Biochemist: The target is an ArsC family transcriptional regulator from Eubacteriales.

Target sequence: MNIMIYQYKKNFEVQKAQRFLKERRIAFQVVDMKKHQLGMKELELFAYKGGIKSLIDSSNPKVKEHPISYTSDGDRILSYLSENPEFLKTPIIRMGRRIIIGFDEETLTEWISKKEESK

Starting minibinder: MSKRQRAQTIRRIVRRGKARGLSRLEIMKEFFQWIDDNGIEDEDLYLRYFLAFLYNEDPAAAEALIAAVAD

Structural biologist: All the structures and binding outcomes we discuss are computed predictions, not laboratory measurements.

Biochemist: What does mutating the binder from Y to E at position 55, in helix 3, do?

Structural biologist: Predicted binding is weaker, so the starting design stays. Neither version is placed reliably on the target, so contacts cannot say why.

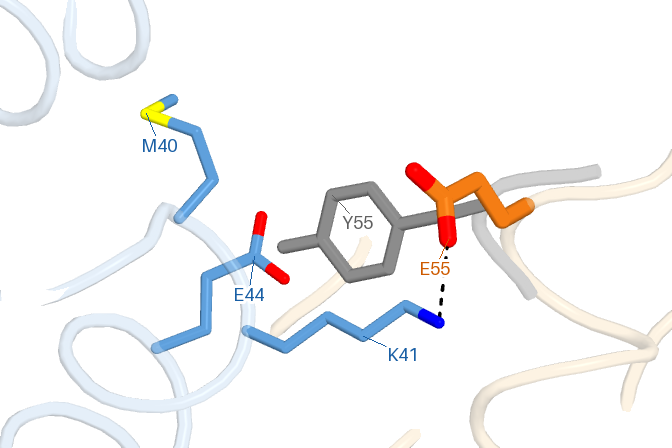
Y to E at position 55 near target M40, K41 and E44, with the old side chain gray, the new one orange and target residues blue. Here and below, any dashes link polar atoms that lie close in one sampled model; the text goes by what most predictions agree on, which may be fewer bonds.

Biochemist: And D to E at position 36, in helix 2?

Structural biologist: Predicted affinity is higher, making this the best design so far. The binder now has a credible placement, with E36 grazing target R97, though so faint a contact hardly explains the gain.

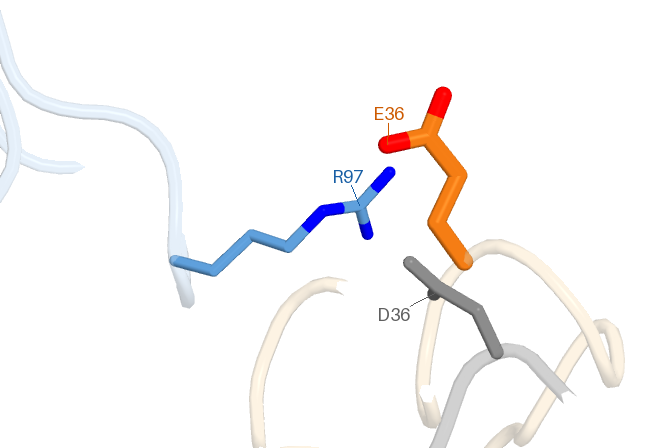
D to E at position 36, with target R97.

Biochemist: Building on that, what about L to S at position 25, in helix 2?

Structural biologist: It is expected to hurt badly. Binder L25 nestles against target E44, A47, Y48 and I52. Small, polar serine probably cannot cover that largely nonpolar patch, and the binder's placement becomes uncertain.

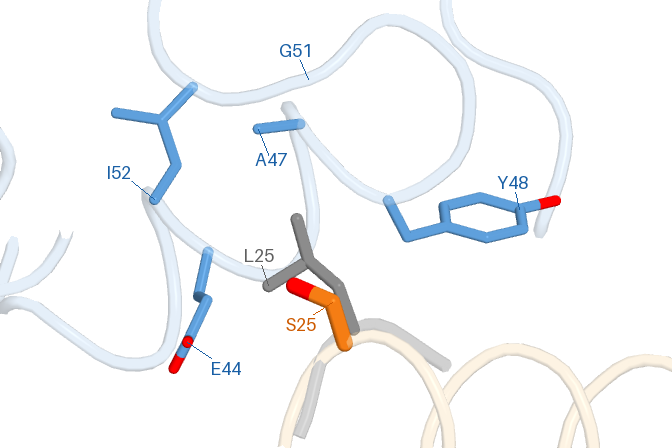
L to S at position 25, with target E44, A47, Y48 and I52.

Biochemist: How does F to Y at position 32 fare?

Structural biologist: The predicted effect is negative. F32, on binder helix 2, rests against target L45, Y48 and R97, while tyrosine gives no dependable complex. Its added hydroxyl may be hard to accommodate there.

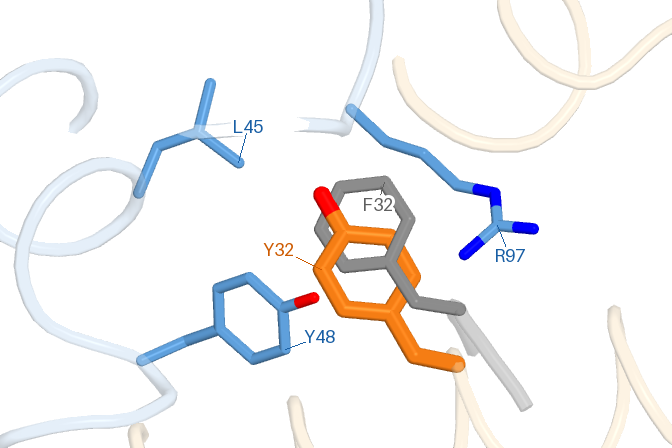
F to Y at position 32, with target L45, Y48 and R97.

Biochemist: What about M to K at position 28, on the same helix?

Structural biologist: Predicted affinity is far lower. Binder M28 lies against target E44, L45 and Y48, and with lysine no clear binding mode remains. Burying a charge there is probably costly, even near a glutamate.

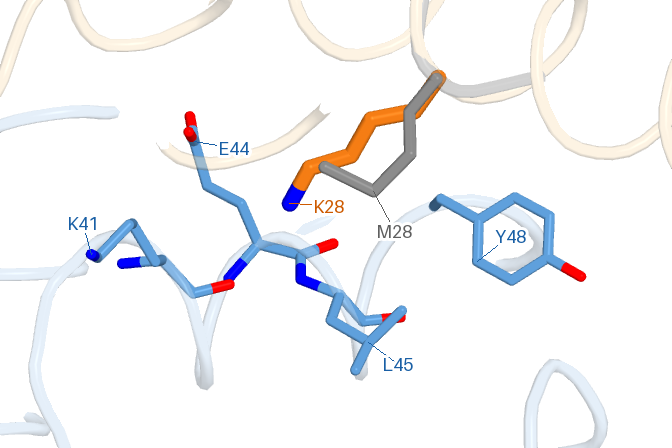
M to K at position 28, overlaid on the earlier pose, with target E44, L45 and Y48.

Biochemist: And R to M at position 24, also in helix 2?

Structural biologist: Predicted binding is much weaker. Binder R24 leans on target E44 and forms salt bridges with E44 and D75. Methionine leaves the docking uncertain, perhaps because it offers these acids no polar partner.

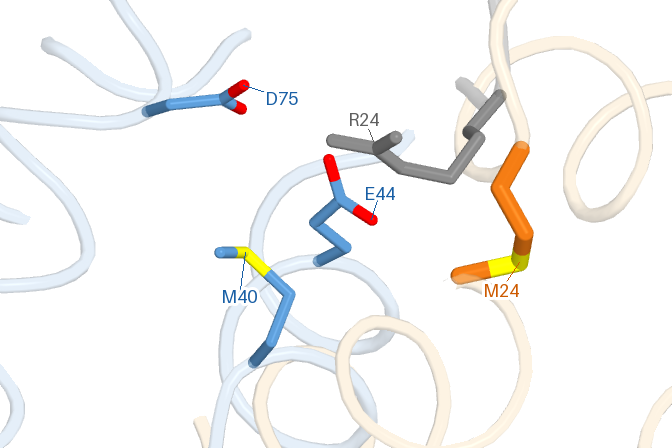
R to M at position 24, overlaid on the earlier pose, with target M40, E44 and D75.

Biochemist: What about R to S at position 24?

Structural biologist: This is also expected to hurt greatly. The salt bridges go, and no reliable placement emerges. Serine is polar but may be too short to reach target E44, so the binder keeps R24.

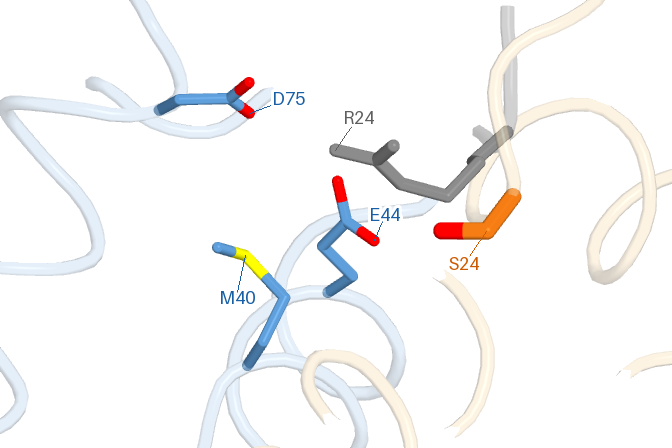
R to S at position 24, overlaid on the earlier pose, with target M40, E44 and D75.

Biochemist: What happens with L to Q at position 51, in helix 3?

Structural biologist: Predicted affinity is much higher, and Q51 joins E36 in the best design so far. Both side chains sit against target K41, so the contacts alone don't explain it. A neutral amide may suit that charged neighbor better than a greasy leucine does.

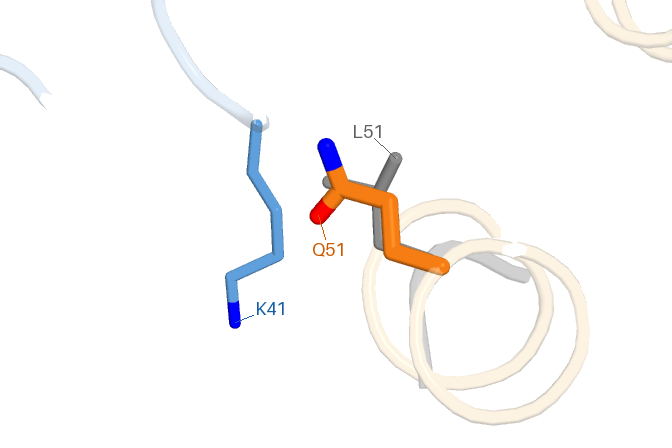
L to Q at position 51, with target K41.

Biochemist: Suppose a design combines I to L at position 35, L to I at position 47 and E to R at position 57?

Structural biologist: Predicted binding is essentially unchanged, and none is kept. Position 35, in helix 2, skims target R97 either way. Position 47, in helix 3, moves from target L45 to G96 and R97, while loop position 57 loses its salt bridge to target K41.

Elsewhere, binder E43 and Q51 gain hydrogen bonds to the backbone of target R97 and K41, respectively, and binder D44 gains one to target N2. Binder L25 loses target A47 and I52. These gains and losses may cancel.

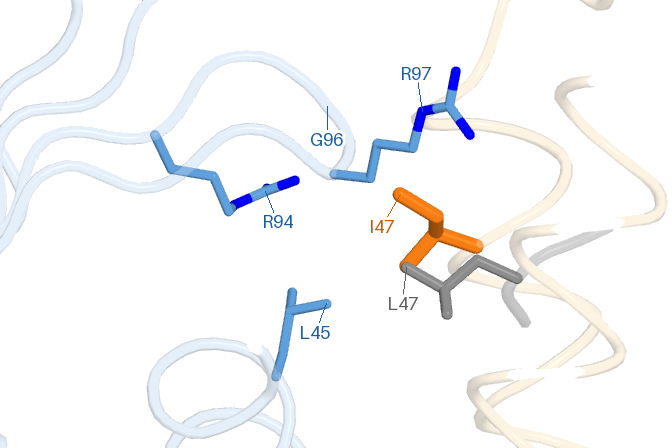
L to I at position 47, with target L45, R94, G96 and R97.

Biochemist: How about R to I at position 24, K to R at position 29 and E to R at position 57?

Structural biologist: The predicted effect is strongly negative. Beforehand, binder R24 pairs with target E44 and D75, binder K29 in helix 2 touches target Y48, and binder E57 pairs with target K41. Afterward there is no trustworthy complex. Earlier designs make position 24 a suspect, but this one cannot isolate it.

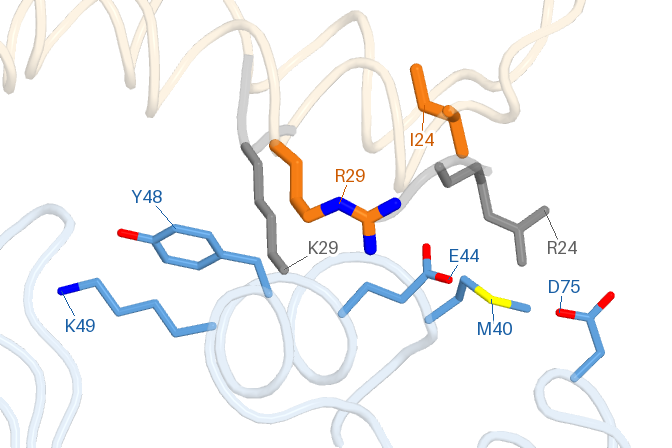
K to R at position 29 and R to I at position 24, overlaid on the earlier pose, with target E44, Y48 and D75.

Biochemist: And R to N at position 24, E to D at position 36 and Y to F at position 46?

Structural biologist: Predicted binding is stronger, and all three carry into the best design so far. Binder N24 gives up the salt bridges but still touches target E44 and hydrogen bonds to it. The restored binder D36 forms a salt bridge with target R97, which E36 only brushes. Position 46, in helix 3, has no consistent target contact either way, and binder Y55 loses its packing against target E44. No single mutation can take the credit.

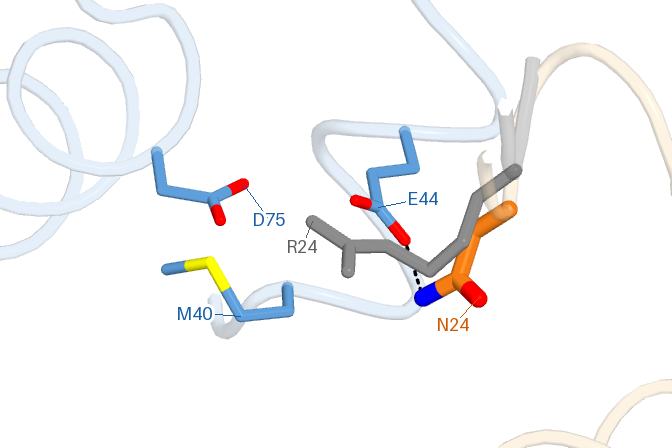
R to N at position 24, with target M40, E44 and D75.

Biochemist: From there, what does Y to I at position 55 do?

Structural biologist: Predicted affinity is far lower. Binder Y55 lies against target M40 and K41 and hydrogen bonds to E44. Isoleucine has neither ring nor hydroxyl, which may be why the binder finds no settled position.

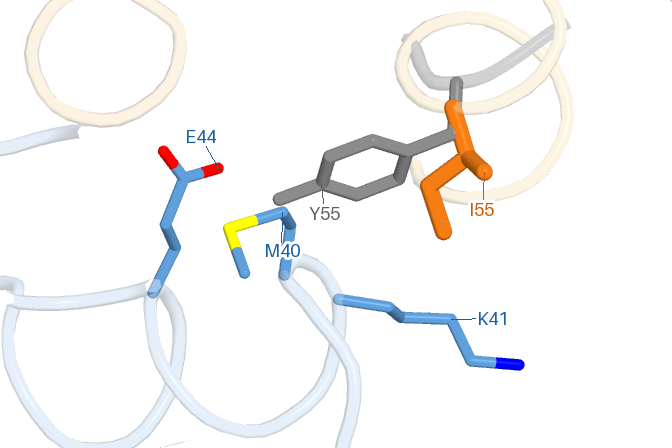
Y to I at position 55, overlaid on the earlier pose, with target M40, K41 and E44.

Biochemist: What about Q to E at position 51?

Structural biologist: It is expected to hurt. Glutamate still touches target K41 but gains no salt bridge, and binder Y55 loses contact with target M40. The neutral amide seems a better fit, despite the positive charge nearby.

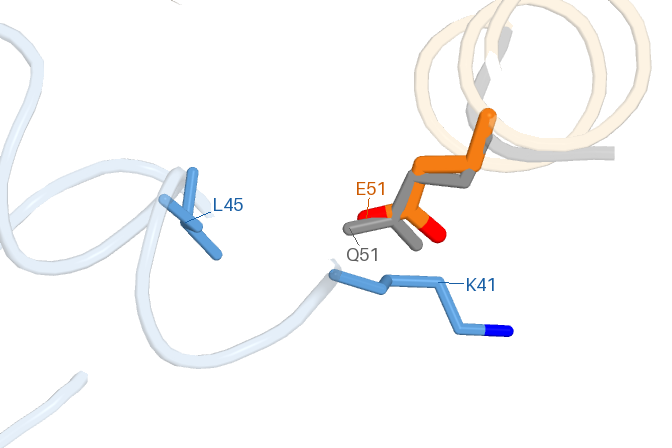
Q to E at position 51, with target K41 and L45.

Biochemist: And E to D at position 43, in helix 3?

Structural biologist: That gives weaker predicted binding. Aspartate keeps the salt bridge to target R97 and adds packing against it, while binder Y55 trades packing against target M40 for E44. The shorter acid may shift how helix 3 sits.

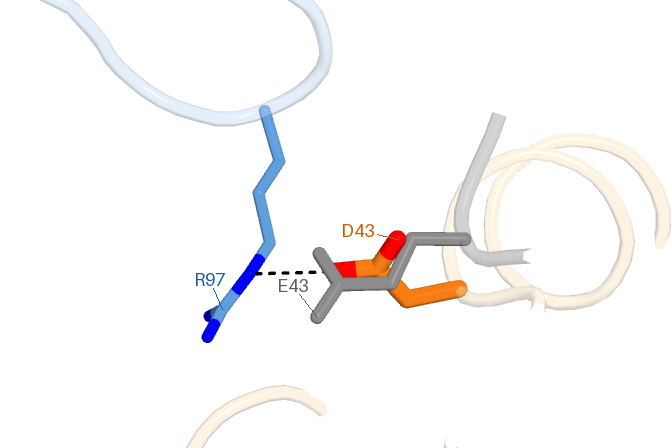
E to D at position 43, with target R97.

Biochemist: How does D to W at position 36 fare?

Structural biologist: The predicted effect is large and negative. Tryptophan cannot replace the salt bridge from binder D36 to target R97, and its bulk may crowd the site. No convincing arrangement remains.

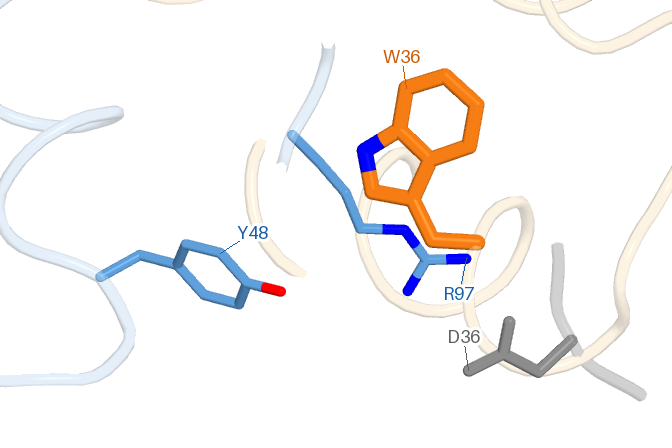
D to W at position 36, overlaid on the earlier pose, with target Y48 and R97.

Biochemist: What about L to N at position 25?

Structural biologist: Predicted binding is much weaker. Where leucine covers target E44, A47, Y48 and I52, asparagine only grazes A47 and Y48, and binder M28 loses target E44 too. As with serine, a polar group seems a poor substitute for hydrophobic packing. New contacts from binder Y55 to target E44 and binder E57 to target K41 don't compensate.

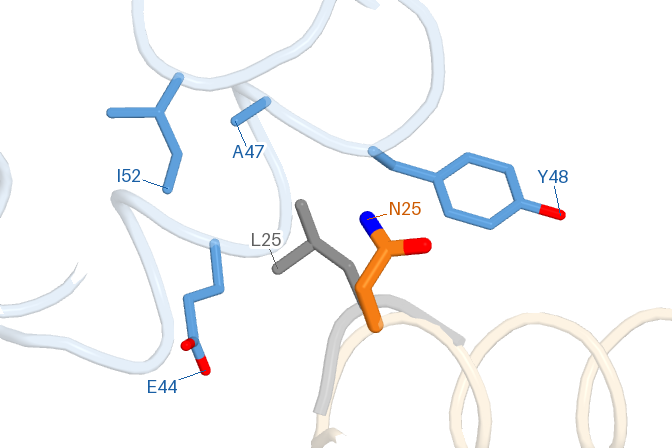
L to N at position 25, with target E44, A47, Y48 and I52.

Biochemist: And Y to D at position 55?

Structural biologist: Predicted affinity is much lower, so tyrosine stays. Aspartate makes a salt bridge with target K41 but gives up the packing against target M40 and K41 and the hydrogen bond to E44. The charge pair apparently cannot replace them.

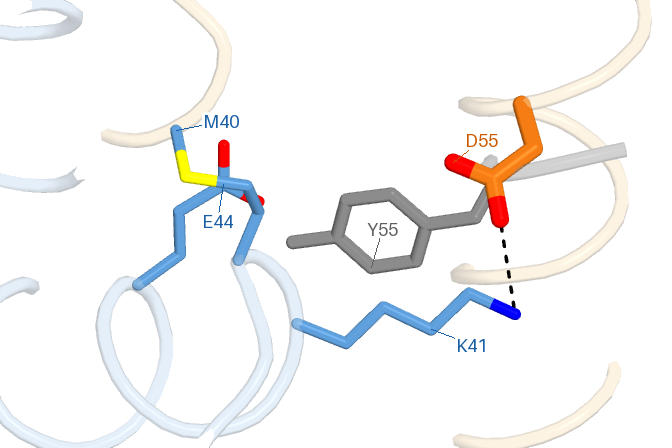
Y to D at position 55, with target M40, K41 and E44.

Biochemist: Which design is best overall?

Structural biologist: The one with R to N at position 24, Y to F at position 46 and L to Q at position 51, with position 36 back at its original D. Its predicted binding is far stronger than the starting design's, though confidence in the modelled interface is only moderate.

Final sequence: MSKRQRAQTIRRIVRRGKARGLSNLEIMKEFFQWIDDNGIEDEDLFLRYFQAFLYNEDPAAAEALIAAVAD

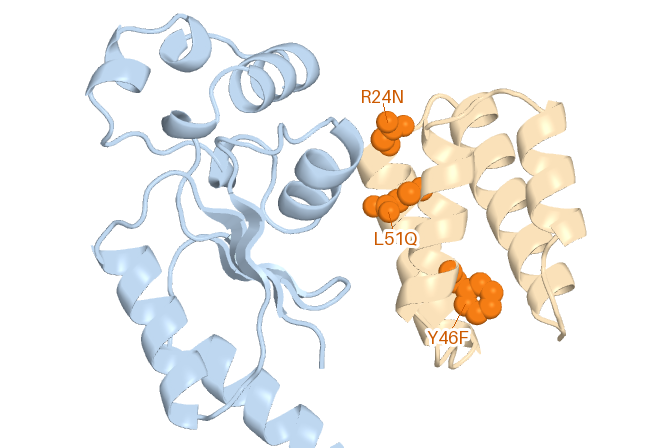
The whole final complex, with the target pale blue, the binder pale orange and side chains that differ from the start as orange spheres.

Biochemist: So what does this target want from a binder?

Structural biologist: The predictions favor a hydrophobic face on binder helix 2, with L25, M28 and F32 covering the patch around target L45, A47, Y48 and I52. Beside it, they favor a hydrogen bond donor at binder position 24 that reaches target E44, as asparagine or arginine does, and acids at binder positions 36 and 43 facing target R97. Glutamate is preferred at 43, while the better acid at 36 may depend on its companions. On binder helix 3, they favor neutral, polar Q51 against target K41, and binder Y55 spanning target M40, K41 and E44.

They disfavor small polar residues at binder position 25, lysine at 28, tyrosine at 32, methionine or serine at 24, and tryptophan at 36. They also argue against leucine or glutamate at 51 and isoleucine or an acid at 55. An opposite charge near target K41 is not enough to raise predicted affinity.